The binder, an antibody Fv, covered a patch of strands, loops and a short stretch of helix on glucose-inhibited division protein B from Gammaproteobacteria. This surface mixed aromatic and aliphatic side chains with charges of both signs. All complexes were modeled, so both structures and binding outcomes were predictions rather than measurements.

Target sequence: MKPLLAAALCTLLLTACGTNSGVVTLETLVDMQNEYHGERVATRGVVRTFEKPRHYWIEDDKLNRVALQPEDQLPALVGRTVRVVGTFSYTPSTGRIITIEQMELEL

Starting binder: VH: EVQLVQSGAEVKKPGESLKISCKGSGYSATSDLIGWVRQMPGKGLEWMGIINIQNNVIRYSPSFQGQVTISADKSISTAYLQWSSLKASDTAMYYCAREDVWLDNFDFWGQGTLVTVSS VL: DIQMTQSPSSLSASVGDRVTITCRASQSVSSILNWYQQKPGKAPKLLIYAASYLQSGVPSRFSGSGSGTDFTLTISSLQPEDFATYYCQQQRYVPWTFGQGTKVEVK

The two are predicted to dock like this:
């Protein structure tokens, strides 16, 4: 099923063109990284890291990945699935980043 | 500067086991992701899989799932590629490479380990 | 799996020639397409990432273009050190796959 069907459902509800499902997959953020640049998004993934230099990102089981900033809440969440809301950005020099506004564990 | 140094060339017989290594060094020695790439004689490049050295999360290419074992020792910044029973068709050059997790590429490569399996 | 098909498989060229190599993906890989150079007995070296972005230290005579399924590597004026095999590689979907390679030989 193509993303166009999701857009059609959005139009049927007579709301803004965004979906009311709330959560955009990491796959969609990677596919449409230029479209989502500058947008506030909600997504989910497993928190990953390495230590030198210390970086944090979320990923899914297909290795779609988005970096997370700021990093202060993330050390305790490594290996856990989180839902995150924030501003998405993409450039070819920085990659995909969400600036976190809200984050919570997903059980 | 990141450097990946691989173990030396190996000459083996079919049925023997083998474990080759890829050691990272430099101030980014604990690179987040190390991939393994096979190059059969006269052939192109094949991605075999990738490991996050920090937590041993591994993803295999379906073509190599069950054929090799990827592992790591974080304490010495080393990734491994291992066969329990080599075949003549395993004769190839094996590269390790660091993935840049942010930019989706392999930006540093080891020098390669030539594995020769004589039948 | 996404098959990456390069054209041509080999070519003969002279120093100073403009060289163009194409890469076609069996499905869209967005812009997550890399180019590598490999000289005999050496490891591959990253040239281009994100379809068109030049890796640090790579000469400006190399350029890349394309998105979706059709990609091109161009060498604007071939130098003696450019005789090598070139590989495209998609990193959008696991398993990550390489083209079969294009050997650029001296004419």

HC and LC mark the binder's heavy and light chains, each numbered sequentially; residues without either label belong to the target. Each mutant was built on the baseline, the best design up to that point.

## Mutant 1: HC 27 and 32

HC Tyr27 to Arg was paired with HC Asp32 to Trp, both in CDR-H1. The tyrosine had no stable contact, while the aspartate rested on Phe50. In the prediction, this mutant looked like a step backward. The arginine only grazed Lys52, and the tryptophan only grazed Phe50. Like charges and an ill-fitting ring were both plausible causes.

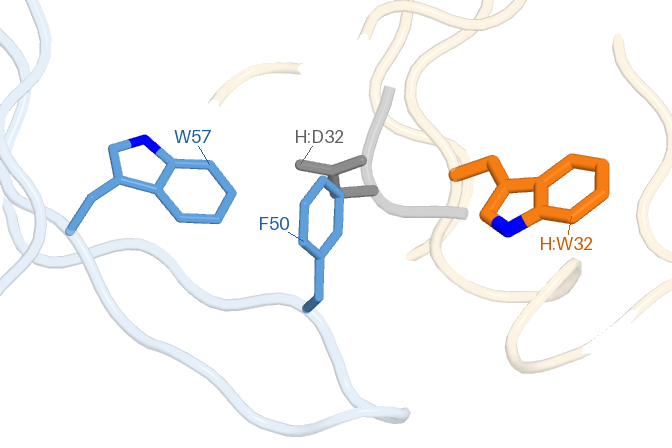
HC Asp32 to Trp near Phe50 and Trp57, with the old side chain gray, the new one orange and target residues blue. Throughout, dashed lines are the polar contacts of just the one model drawn; a bond that most other predictions lack is treated as absent in the text.

## Mutant 2: LC 94

LC Val94 to Trp replaced a CDR-L3 residue that lay against Leu63. The computed effect on binding was a reduction. The tryptophan found no lasting contact, and HC Arg59 and LC Trp96 also lost their packing on Leu63. The ring was probably too bulky for this cluster.

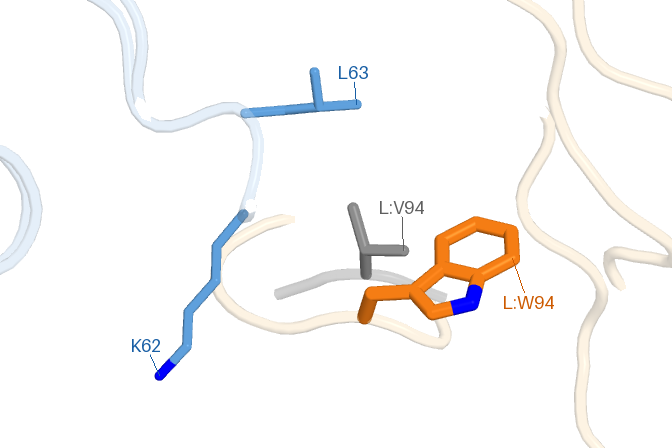
LC Val94 to Trp near Lys62 and Leu63.

## Mutant 3: LC 53

LC Tyr53 to Leu removed a CDR-L2 ring that sat on Pro92. In predicted standing, the mutant roughly matched the baseline and was not kept. Leucine reached both Pro92 and Ser93, suggesting that an aliphatic side chain could cover this loop equally well.

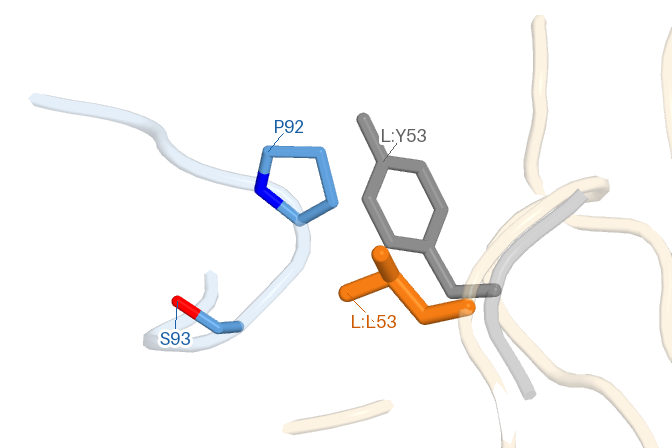
LC Tyr53 to Leu near Pro92 and Ser93.

## Mutant 4: LC 53 and 92

Next came LC Tyr53 to Val with LC Arg92 to Ser. The tyrosine touched Pro92. The arginine formed a salt bridge with Asp31, packed against Val30, and hydrogen-bonded to Asn64 and the Glu27 backbone. Predicted affinity was sharply lowered, and no reliable binding arrangement emerged. Losing the arginine's network seemed the likelier cause, although valine was never tested alone.

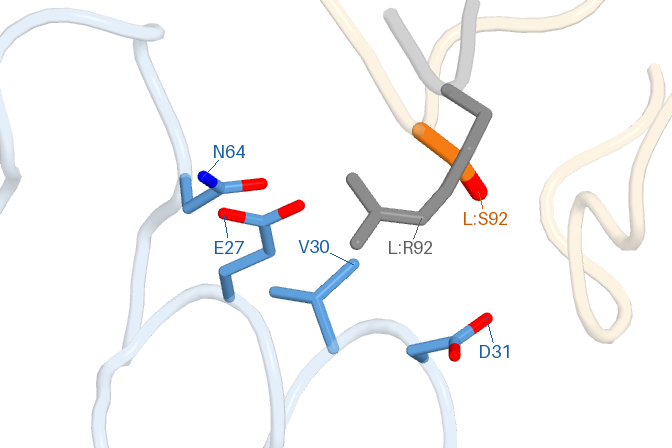
LC Arg92 to Ser near Glu27, Val30, Asp31 and Asn64.

## Mutant 5: LC 30

LC Ser30 to Thr added a methyl group to a CDR-L1 residue that brushed Val30 and Asp31. In the model, this looked like a wash, and serine stayed. Threonine packed against Asp31, but a little extra contact with a charged residue apparently offered no advantage.

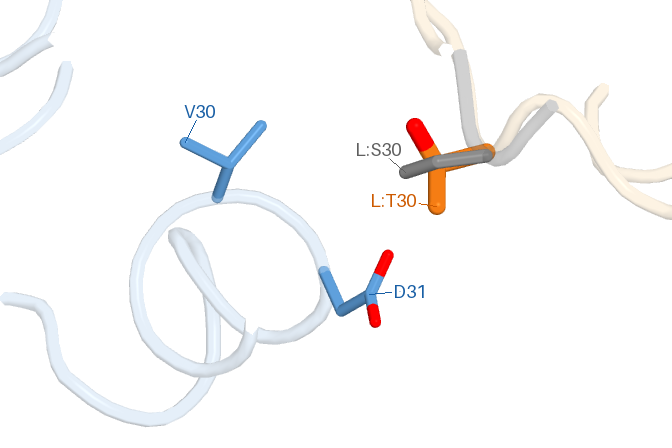
LC Ser30 to Thr near Val30 and Asp31.

## Mutant 6: LC 94

LC Val94 to Leu lengthened the side chain resting on Leu63. The predicted effect on binding was an improvement, and this mutant became the baseline. Leucine kept that contact and added Lys62. It probably supplied nonpolar reach without tryptophan's bulk.

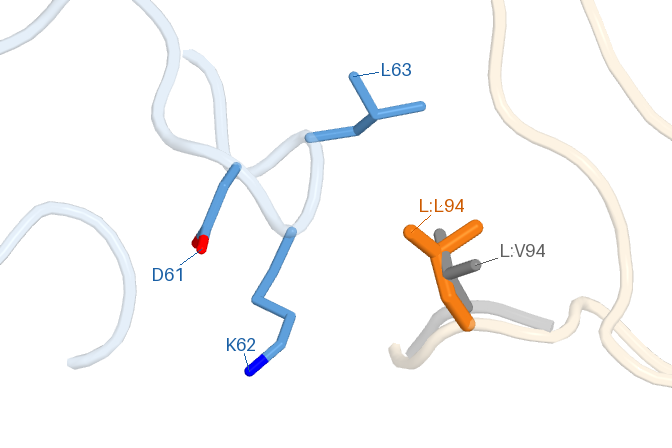
LC Val94 to Leu near Asp61, Lys62 and Leu63.

## Mutant 7: LC 94

LC Leu94 to Asn put an amide where leucine met Lys62 and Leu63. The mutant was predicted to underperform the baseline by a wide margin, and the model could not place it with confidence. Because the two side chains are similar in size, polarity was the likely problem.

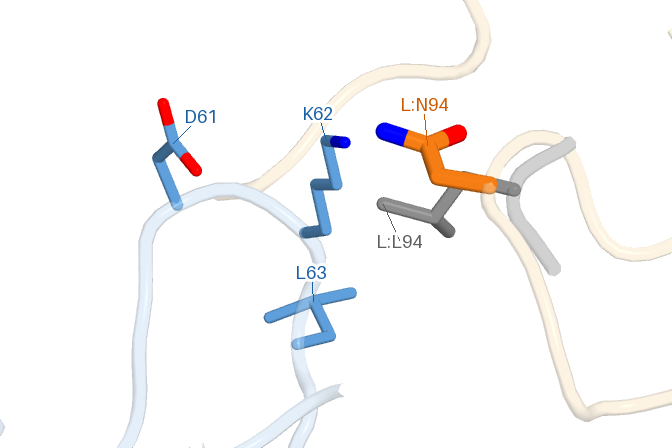
LC Leu94 to Asn near Asp61, Lys62 and Leu63.

## Mutant 8: HC 28 and 33

HC Ser28 to Gly accompanied HC Leu33 to Tyr. The serine had no consistent partner, and the leucine lay on Phe50. Relative to the baseline, modeled affinity was raised, and both changes were carried forward. Glycine formed a backbone-to-backbone hydrogen bond with Lys52. Tyrosine hydrogen-bonded to Glu59 and packed against Leu63 and Arg65. Glycine's flexibility and tyrosine's hydroxyl-tipped ring could each have helped.

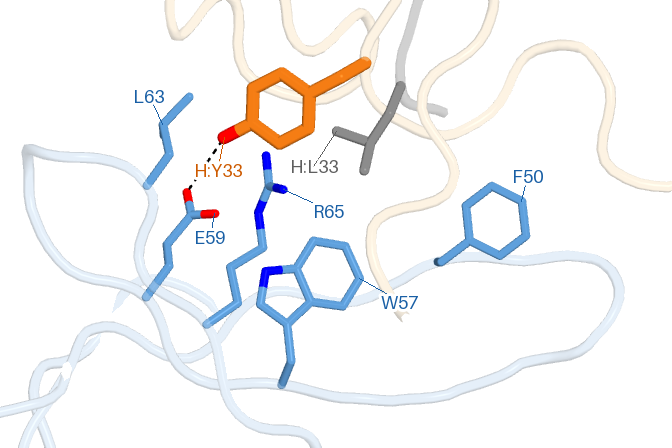
HC Leu33 to Tyr near Phe50, Trp57, Glu59, Leu63 and Arg65.

## Mutant 9: HC 99 and 102

HC Glu99 to Asp and HC Trp102 to Leu shrank two CDR-H3 residues. The glutamate formed a salt bridge with Arg65, while the tryptophan packed against His55 and hydrogen-bonded to it. Computationally, this looked like an improvement, and it became the baseline.

Aspartate preserved the salt bridge, while leucine only skimmed Ala67, Gly95 and Arg96. The gains appeared in CDR-H1: HC Ala29 met Phe50, the HC Thr30 backbone bonded to His55, and HC Ser31 met Trp57. Removing the large ring may have let that loop settle, though neither change was isolated.

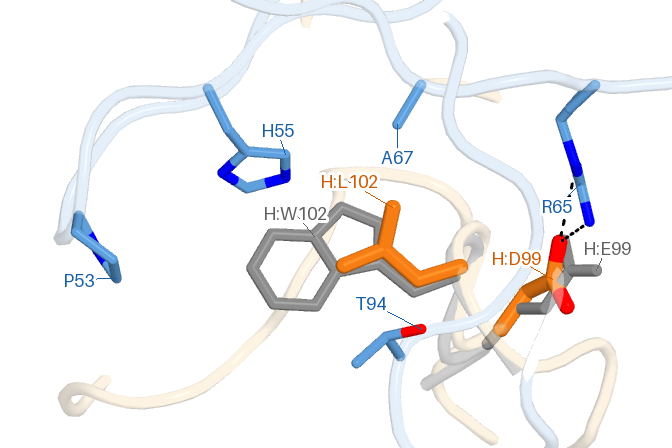
HC Trp102 to Leu and HC Glu99 to Asp near Pro53, His55, Arg65, Ala67 and Thr94.

## Mutant 10: HC 32 and 55

HC Asp32 to Tyr was combined with HC Asn55 to Arg in CDR-H2. The aspartate lay on Phe50, and the asparagine lightly touched Arg48. The expected effect on binding was a reduction. Tyrosine kept the Phe50 contact, but the new arginine pressed against Arg48, and the CDR-H1 contacts gained in mutant 9 disappeared. Charge repulsion or crowding of the loop could have been responsible.

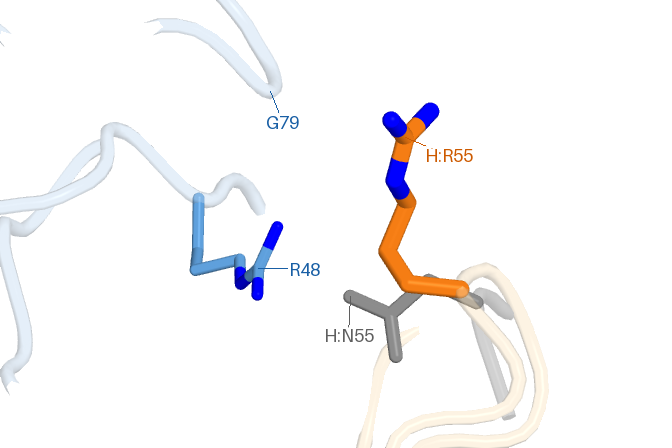
HC Asn55 to Arg near Arg48 and Gly79.

## Mutant 11: HC 33 and 55

HC Tyr33 to Gln came with HC Asn55 to Gln. The tyrosine bonded to Glu59 and covered Leu63, while the asparagine just reached Arg48. The pair was computed to underperform the baseline. HC Gln55 packed against Arg48 and Val78 and bonded to the Thr49 backbone, but HC Gln33 merely brushed Trp57 and Arg65. Losing the ring and several neighboring CDR-H1 contacts probably outweighed those gains.

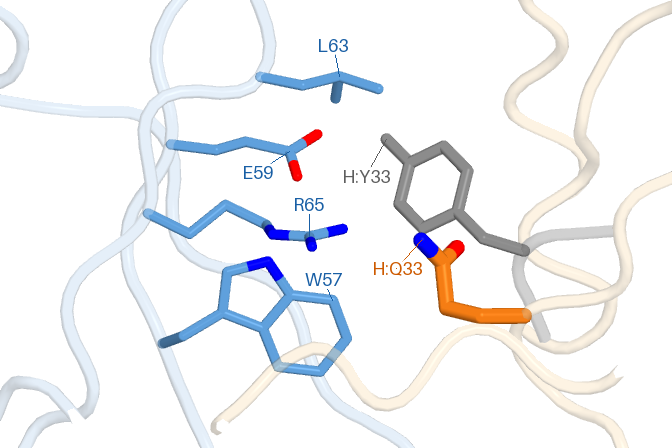
HC Tyr33 to Gln near Trp57, Glu59, Leu63 and Arg65.

## Mutant 12: HC 31 and 102

HC Ser31 to Gly and HC Leu102 to Gly removed two side chains. The serine rested on Trp57, and the leucine skimmed Ala67, Gly95 and Arg96. Against the baseline, predicted affinity was lowered. Both glycines made only faint contacts. HC Asp32 moved from Phe50 to His55 and Trp57, and HC Ala29 and HC Thr30 lost their partners. Added flexibility may have unsettled the loops.

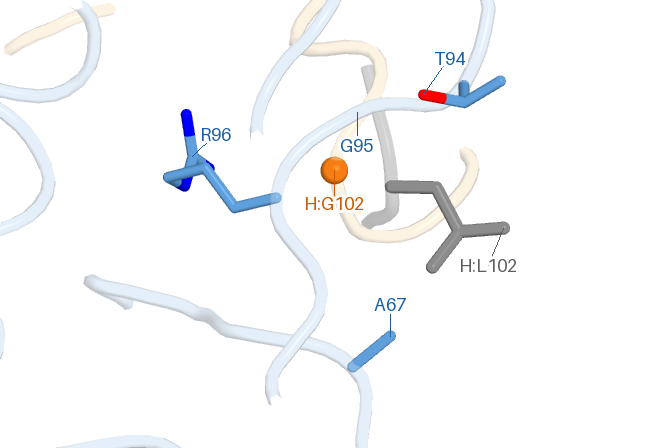
HC Leu102 to Gly near Ala67, Thr94, Gly95 and Arg96.

## Mutant 13: LC 32

LC Ile32 to Ala trimmed a CDR-L1 residue in light contact with Val30, Gln33 and Arg96. This mutant looked like a step backward in the model. Alanine made no sustained contact, and the CDR-H1 contacts from mutant 9 were again lost. Isoleucine may have helped seat the whole Fv, but its sparse contacts did not explain the distant effect.

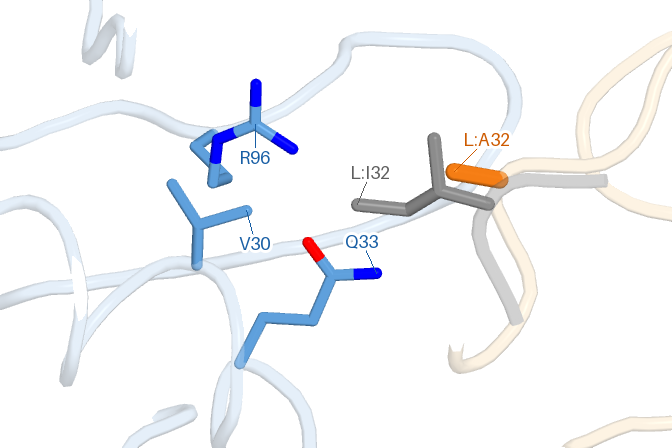
LC Ile32 to Ala near Val30, Gln33 and Arg96.

## Mutant 14: HC 27 and LC 92

HC Tyr27 to Gln was joined by LC Arg92 to Ser. The tyrosine now lay against Lys52, and the arginine still engaged Glu27, Val30, Asp31 and Asn64. The modeled effect on binding was a reduction. Glutamine kept the Lys52 contact, although HC Gly28 lost its hydrogen bond there. Serine retained only a glancing contact with Asn64, again implicating the arginine without isolating it.

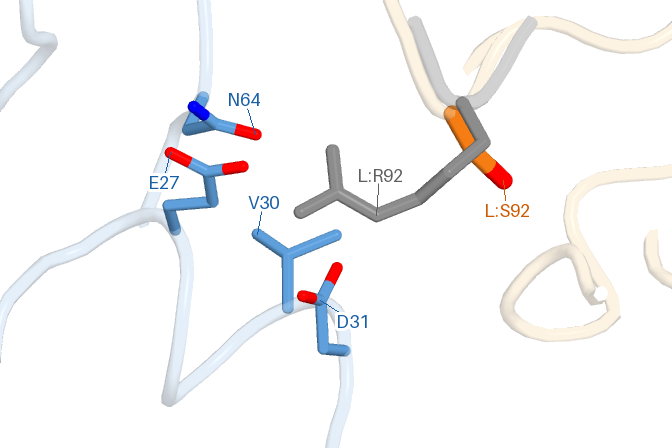
LC Arg92 to Ser near Glu27, Val30, Asp31 and Asn64.

## Mutant 15: HC 31 and LC 94

HC Ser31 to Pro was paired with LC Leu94 to Val. The serine touched Trp57, and the leucine touched Lys62. In predicted standing, the mutant fell far below the baseline. Proline scarcely reached Phe50, valine only grazed Lys62 and Leu63, and CDR-H1 lost its hold on Lys52. Valine undid an earlier gain, and proline's constrained backbone may have distorted CDR-H1.

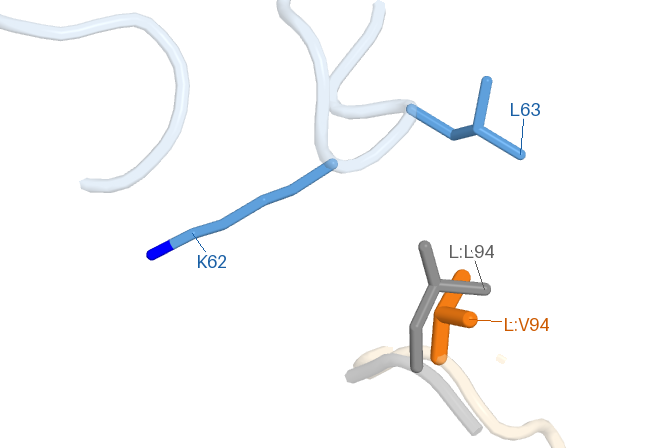
LC Leu94 to Val near Lys62 and Leu63.

## Mutant 16: HC 99 and 104

HC Asp99 to Phe and HC Asp104 to Thr removed two CDR-H3 charges. Both aspartates formed salt bridges with Arg65, and HC Asp104 also paired with Arg96. Computed affinity was greatly lowered, and no dependable model of the complex resulted. The two arginines had probably been left without countercharges, though phenylalanine's bulk could also have contributed.

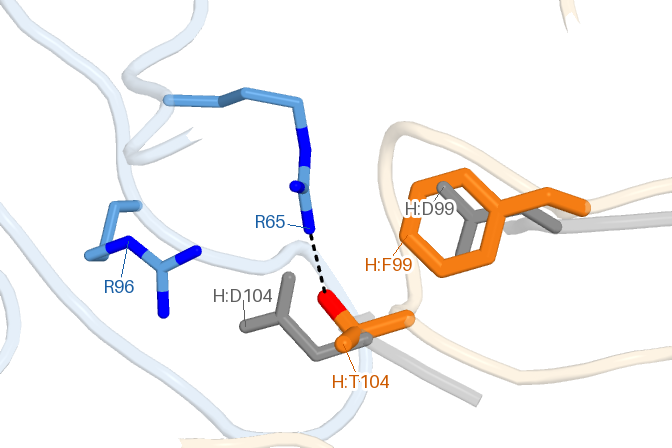
HC Asp104 to Thr and HC Asp99 to Phe near Arg65 and Arg96.

## The final design

The best design overall was mutant 9, which carried LC Val94 to Leu, HC Ser28 to Gly, HC Leu33 to Tyr, HC Glu99 to Asp and HC Trp102 to Leu. Its interface was modeled with confidence, and it was predicted to bind far better than the starting design.

Final binder: VH: EVQLVQSGAEVKKPGESLKISCKGSGYGATSDYIGWVRQMPGKGLEWMGIINIQNNVIRYSPSFQGQVTISADKSISTAYLQWSSLKASDTAMYYCARDDVLLDNFDFWGQGTLVTVSS VL: DIQMTQSPSSLSASVGDRVTITCRASQSVSSILNWYQQKPGKAPKLLIYAASYLQSGVPSRFSGSGSGTDFTLTISSLQPEDFATYYCQQQRYLPWTFGQGTKVEVK

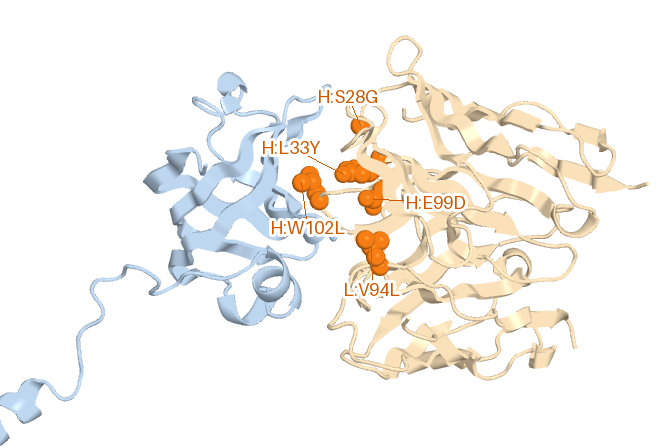
The whole final complex, with the target pale blue, the binder pale orange and side chains that differ from the start as orange spheres.

The predictions favored complementary charges: acids at HC 99 and 104 facing Arg65 and Arg96, and arginine at LC 92 facing Asp31. Beside Lys62 and Leu63, they favored a medium-sized nonpolar residue at LC 94, where leucine surpassed valine, tryptophan and asparagine. Isoleucine was preferred to alanine at LC 32, while LC 30 accepted serine or threonine and LC 53 accepted tyrosine or leucine.

The evidence from paired changes was less specific. It favored tyrosine at HC 33 against Glu59, glycine at HC 28 and leucine at HC 102, with CDR-H1 lying along Phe50, Lys52, His55 and Trp57. It counted against large rings at HC 32, glycine or proline at HC 31, and added positive charge beside Arg48 or Lys52.